The target was a site-specific integrase from Clostridium, possibly a single domain of the full protein. The site combined helices and loops, with charged and polar side chains interspersed among aromatic and aliphatic ones.

Target sequence: MAAVRLPLPRAIPNTPTRKKEKHIVTKEQMGKILERFPFGHSCYLPLLLAYRCGLRLGETFAITWEDINFEDKTLNINKQVQYNDKHWYFTDTKYKSDRVIDIDDFILNILKKYKTQQLKDKIYYGEHYTKLRVNDKKQINEIEGSEIHLVNIRENGTYIQPRVMQHCFRIIHYKLGYEKLDYHSLRHTHTTMLLSAGANIKAVQERLGHKKLDITLDVYTHVTDEMRKKTLEILNKNIN

Starting design, a 74-residue minibinder: MTPSELVARLNRLLERWEDDYGDDPDIYNREMLANLRRLEAVVRHARREDPDPGFDELLRRIRRLRRRLRRRMR

All structures and outcomes were computed, and no experiment supported the predictions of binding. Every edit was made in the binder, on the running best, which was initially the starting design.

## Design 1: E5Y+D20M

With E5Y+D20M, the binder was expected to bind less tightly. In the first helix, E5 had only grazed target Y124, whereas D20 had hydrogen-bonded to target S42, formed a salt bridge with R154 and rested against V164. The variant could not be placed reliably. Methionine cannot form that salt bridge, a plausible but unisolated cause.

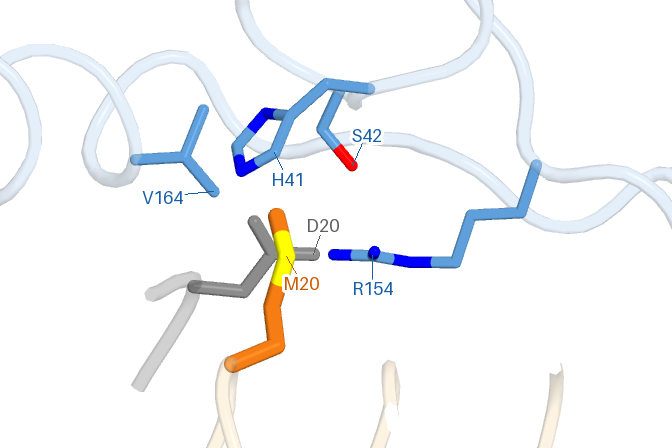
D20M overlaid on the earlier pose near target S42 and R154, with the old side chain gray, the new one orange and target residues blue. Each close-up shows one of several predicted models, with close polar atoms joined by dashes; a bond that most other predictions lack is treated as absent in the text.

## Design 2: R9Q+D19F+R38A

R9Q+D19F+R38A would probably have compromised binding. Each edit removed a charge paired with the target: R9 with D121 and E155, D19 with R36, and the second helix's R38 with E142. No dependable arrangement emerged, and the losses could not be weighed separately.

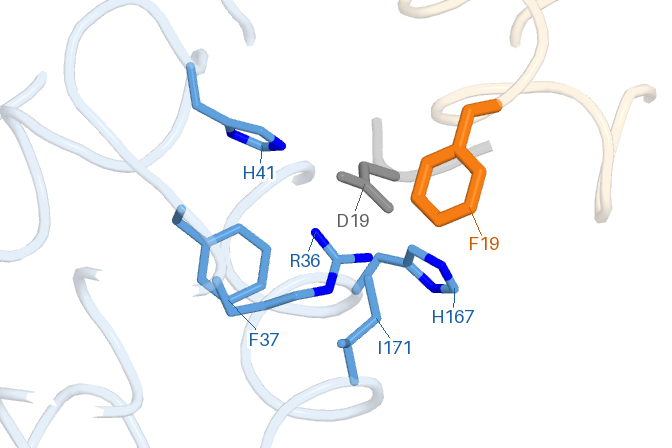
D19F superimposed on the earlier pose, beside target R36, H41 and I171.

## Design 3: D20E+I27A

Per the model, binding after D20E+I27A moved downward, and the binder's position became uncertain. Glutamate retained the charge that D20 had offered target R154, while I27, in the second helix, had merely brushed target R163. These contacts did not explain the decline.

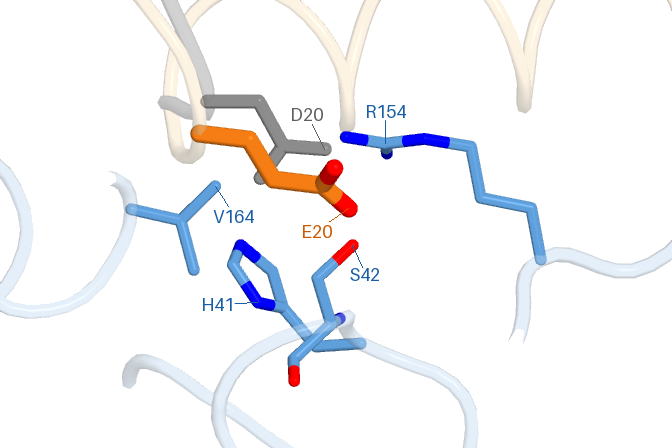
D20E overlaid on the earlier pose, near target S42, R154 and V164.

## Design 4: R9H+E18L+G22M

R9H+E18L+G22M presumably made the binder inferior to the running best. E18 and the loop residue G22 had made only marginal contact with target H167. Histidine, shorter than arginine and mostly neutral, was probably a poor substitute for R9 between target D121 and E155, although no trustworthy complex was available to show this.

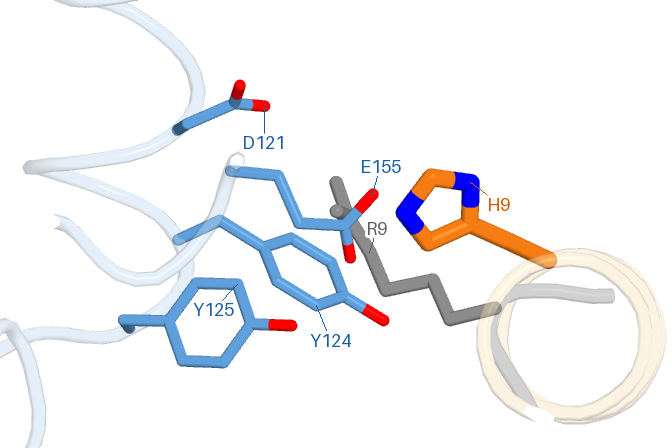
R9H set into the earlier pose, with target D121, Y124 and E155.

## Design 5: R9F+R12H+R16L

With R9F+R12H+R16L, binding was expected to weaken. Along the first helix, R9 and R12 had both paired with target E155, and R16 had hydrogen-bonded to the backbone of target G40 while lying against H41. Removing this row of positive charges may explain why the binder found no settled position.

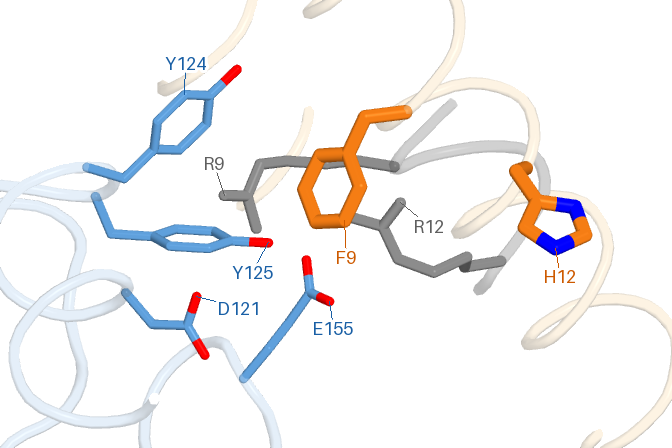
R9F and R12H overlaid on the earlier pose, near target D121, Y124 and E155.

## Design 6: E18V+D20N+V42A

Had E18V+D20N+V42A been made, binding would probably have suffered. Besides altering the peripheral E18, the edits neutralized the partner of target R154 and shortened V42, which had leaned on target Y125 and H128. Either loss could have mattered, but the new contacts were too uncertain to interpret.

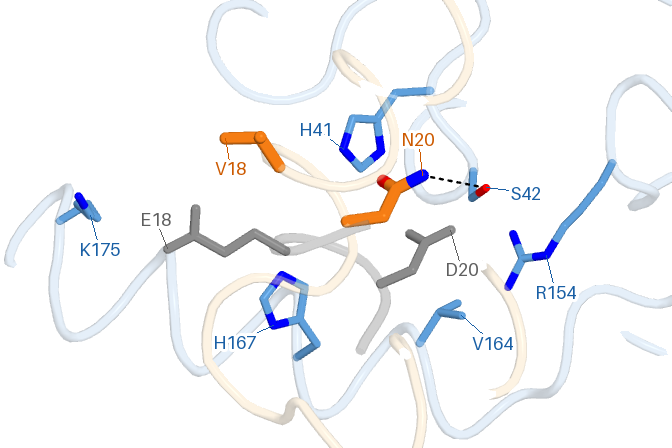
D20N and E18V, shown with target S42, R154, H167 and K175.

## Design 7: R9N+D19L

Modelled binding fell after R9N+D19L, with no well-defined complex. Asparagine lacked the reach and charge that R9 had presented to target D121 and E155. Leucine might have preserved the packing of D19 against target I171, but could supply neither its salt bridge to R36 nor its hydrogen bond to H41.

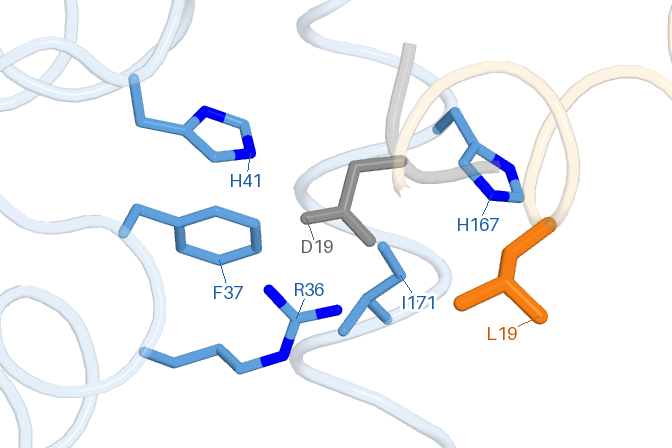
D19L placed on the earlier pose, beside target R36, H41 and I171.

## Design 8: E5Q+R38K

E5Q+R38K presumably left the binder on par with the running best, and was not carried forward. Q5 made no persistent target contact. K38 kept the hydrogen bond to target T130 and the packing on N156, and added T158, but lost the salt bridge to E142. Binder D23 also settled against target H167. The E142 pairing thus appeared dispensable, or at least replaceable.

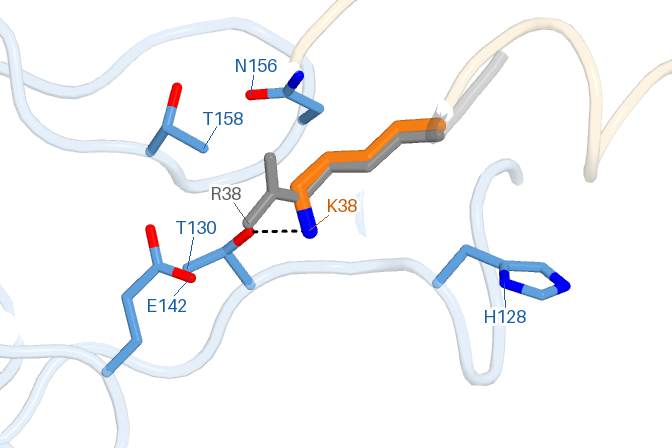
R38K, shown with target T130, E142, N156 and T158.

## Design 9: E5K+D20T+R38G

With E5K+D20T+R38G, a looser complex was expected, and its geometry remained unresolved. The edits reversed a peripheral charge near target Y124, removed the acid facing R154 and deleted the side chain that had reached T130. Glycine may also have destabilized the second helix.

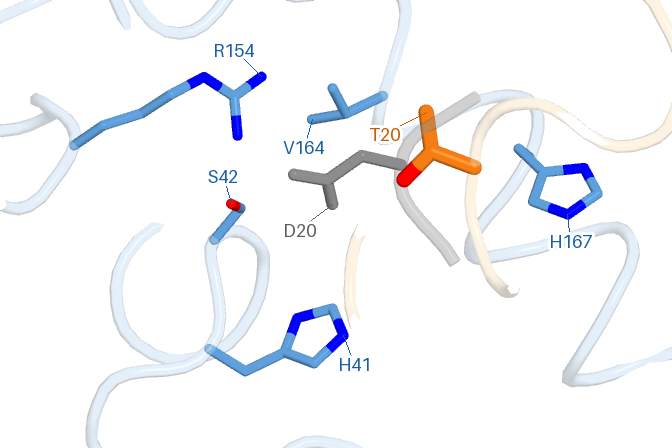
D20T overlaid on the earlier pose, near target S42, R154 and V164.

## Design 10: R16S+D20L+Y28Q

R16S+D20L+Y28Q would probably have impaired binding. Serine was likely too short to reach target G40 as R16 had, and leucine could not reproduce the polar bonds of D20 to target S42 and R154. Y28 had only skimmed target Q161 and V164. Without a credible placement, these explanations remained tentative.

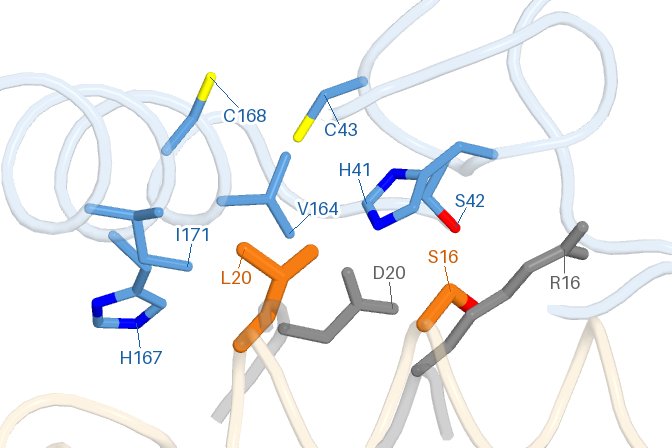
D20L and R16S, shown with target H41, S42, V164 and H167.

## Design 11: E5K+D19V+A41M

Per the model, binding declined after E5K+D19V+A41M, again without a reliable pose. Besides reversing the charge of E5, the edits left target R36 without its acidic partner and added bulk where A41 had sat against target H128. Every replacement of D19 had been nonpolar and had accompanied a decline, though never as a lone edit.

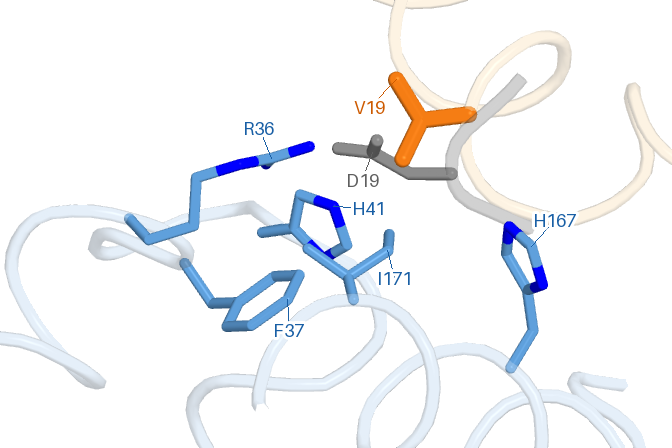
D19V superimposed on the earlier pose, beside target R36, H41 and I171.

## Design 12: E18F+N35Q

E18F+N35Q presumably made the binder far superior to the running best, which it replaced. The pose shifted. Where E18 had scarcely met target H167, F18 packed against P7, L8, P9 and R10 in the target's N-terminal loop, and its backbone hydrogen-bonded to H167. An aromatic ring plausibly suited this proline-rich surface, which leucine and valine had shown no reliable sign of engaging in other combinations.

In the second helix, the longer Q35 kept the hydrogen bond to target N156 and added one to T158. Binder E5 and R9 also gained contacts with target Y124 and Y125, respectively. Neither edit could be credited alone.

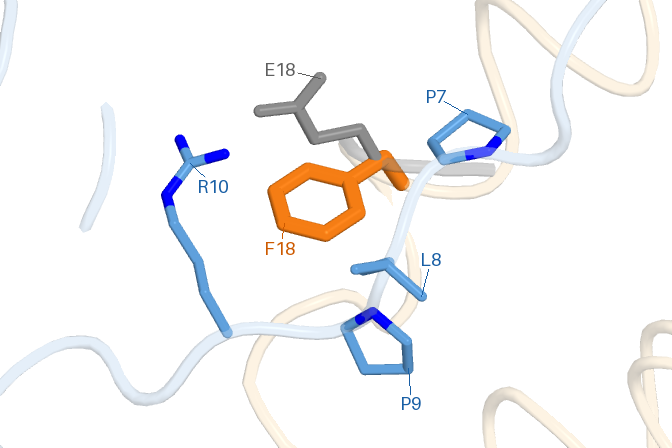
E18F against target P7, L8, P9 and R10, with the old binder superimposed on the new pose.

## Design 13: D20E+D23G+L39Y

With D20E+D23G+L39Y, the binder was expected to bind more tightly, and it became the running best. E20 preserved the contacts with target S42, R154 and V164, so the decline in design 3 probably reflected I27A or the different background. In the loop, D23 had acquired salt bridges to target R163 and R170; G23 gave these up and hydrogen-bonded to H167 through its backbone. Glycine's flexibility may have eased the fit. Position 39 had no lasting target contact before or after.

Elsewhere, binder R9 gained a hydrogen bond to target Y124 and L13 met E155, while some packing against Y124 and Y125 disappeared.

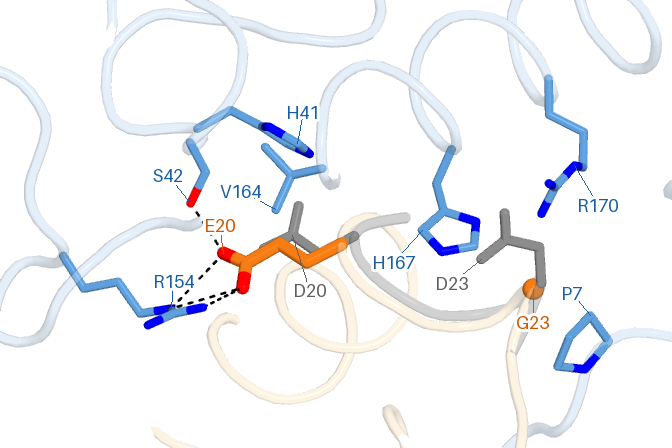
D20E and D23G, shown with target S42, R154, H167 and R170.

## Design 14: F18E+E20D+G23D

F18E+E20D+G23D would probably have compromised binding severely, and was not retained. These returns to the starting residues produced a different pose. Position 18 lost target P7 and position 23 lost H167, neither finding a stable alternative. D20 left target S42 and R154 for R36, H41, H167 and I171, largely the original partners of D19, suggesting that the helix had slipped. The result supported the value of F18, E20 and G23 as a group.

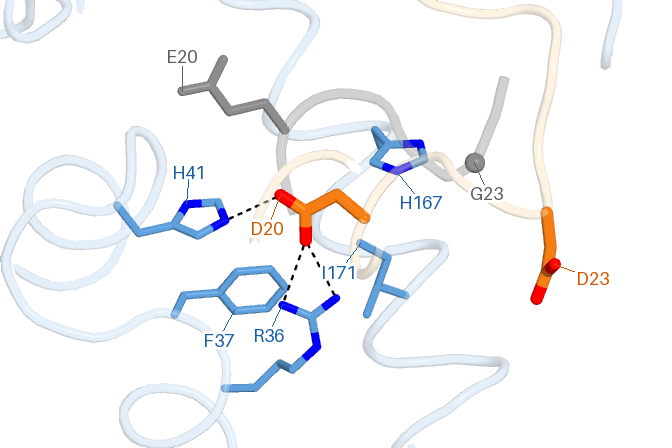
E20D and G23D near target R36, H41, H167 and I171, with the old binder overlaid on the new pose.

## Design 15: W17M+V42F+A46V

Per the model, binding after W17M+V42F+A46V moved upward, and the edits were kept. Flexible M17 packed against target R154, which W17 had hardly reached. F42 retained target Y125 and H128 and extended to Y124, plausibly because a larger ring suited this aromatic cluster. Position 46 remained without a steady partner.

Binder L6 regained target Y124, R9 paired with D121, and G22 formed a backbone hydrogen bond with R10. The contacts of binder L13 with target E155 and binder Y21 with target R154 were lost. No single edit's contribution was isolated.

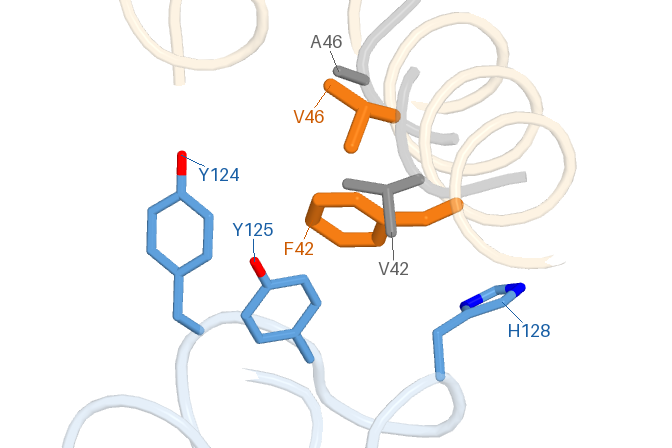
V42F and A46V, shown with target Y124, Y125 and H128.

## The final design and the target's preferences

Design 15 was the best overall, with a confidently modelled interface and predicted binding far better than at the start. It carried W17M+E18F+D20E+D23G+N35Q+L39Y+V42F+A46V.

Final sequence: MTPSELVARLNRLLERMFDEYGGDPDIYNREMLAQLRRYEAFVRHVRREDPDPGFDELLRRIRRLRRRLRRRMR

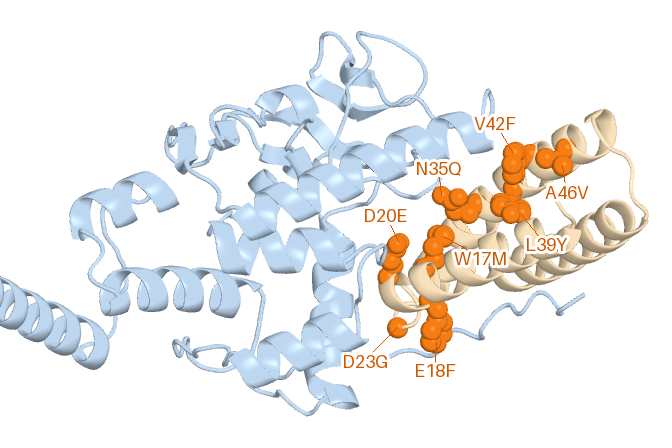
The final complex, with the target pale blue, the binder pale orange and side chains differing from the start as orange spheres.

The predictions favored complementary charges along the binder's first helix: arginines at 9 and 12 for the target's D121/E155 patch, and acids at 19 and 20 for target R36/H41 and S42/R154, respectively. Binder R16 supplied a hydrogen bond to the backbone of target G40. In the second helix, long polar side chains at 35 and 38 suited target N156, T158 and T130, with lysine apparently tolerated at 38.

Around this polar core, the predictions favored phenylalanine at 18 against target P7, phenylalanine at 42 against target Y124, Y125 and H128, methionine at 17 beside target R154, and glycine at 23 for backbone contact. In the final model, the target's N-terminal loop also lay against binder V7, L10, L14, L65 and L69, whose roles went untested. Although all the evidence came from combined edits, the predictions argued against neutralizing positions 9, 19 or 20, and against restoring the starting acids at 18, 20 and 23 together.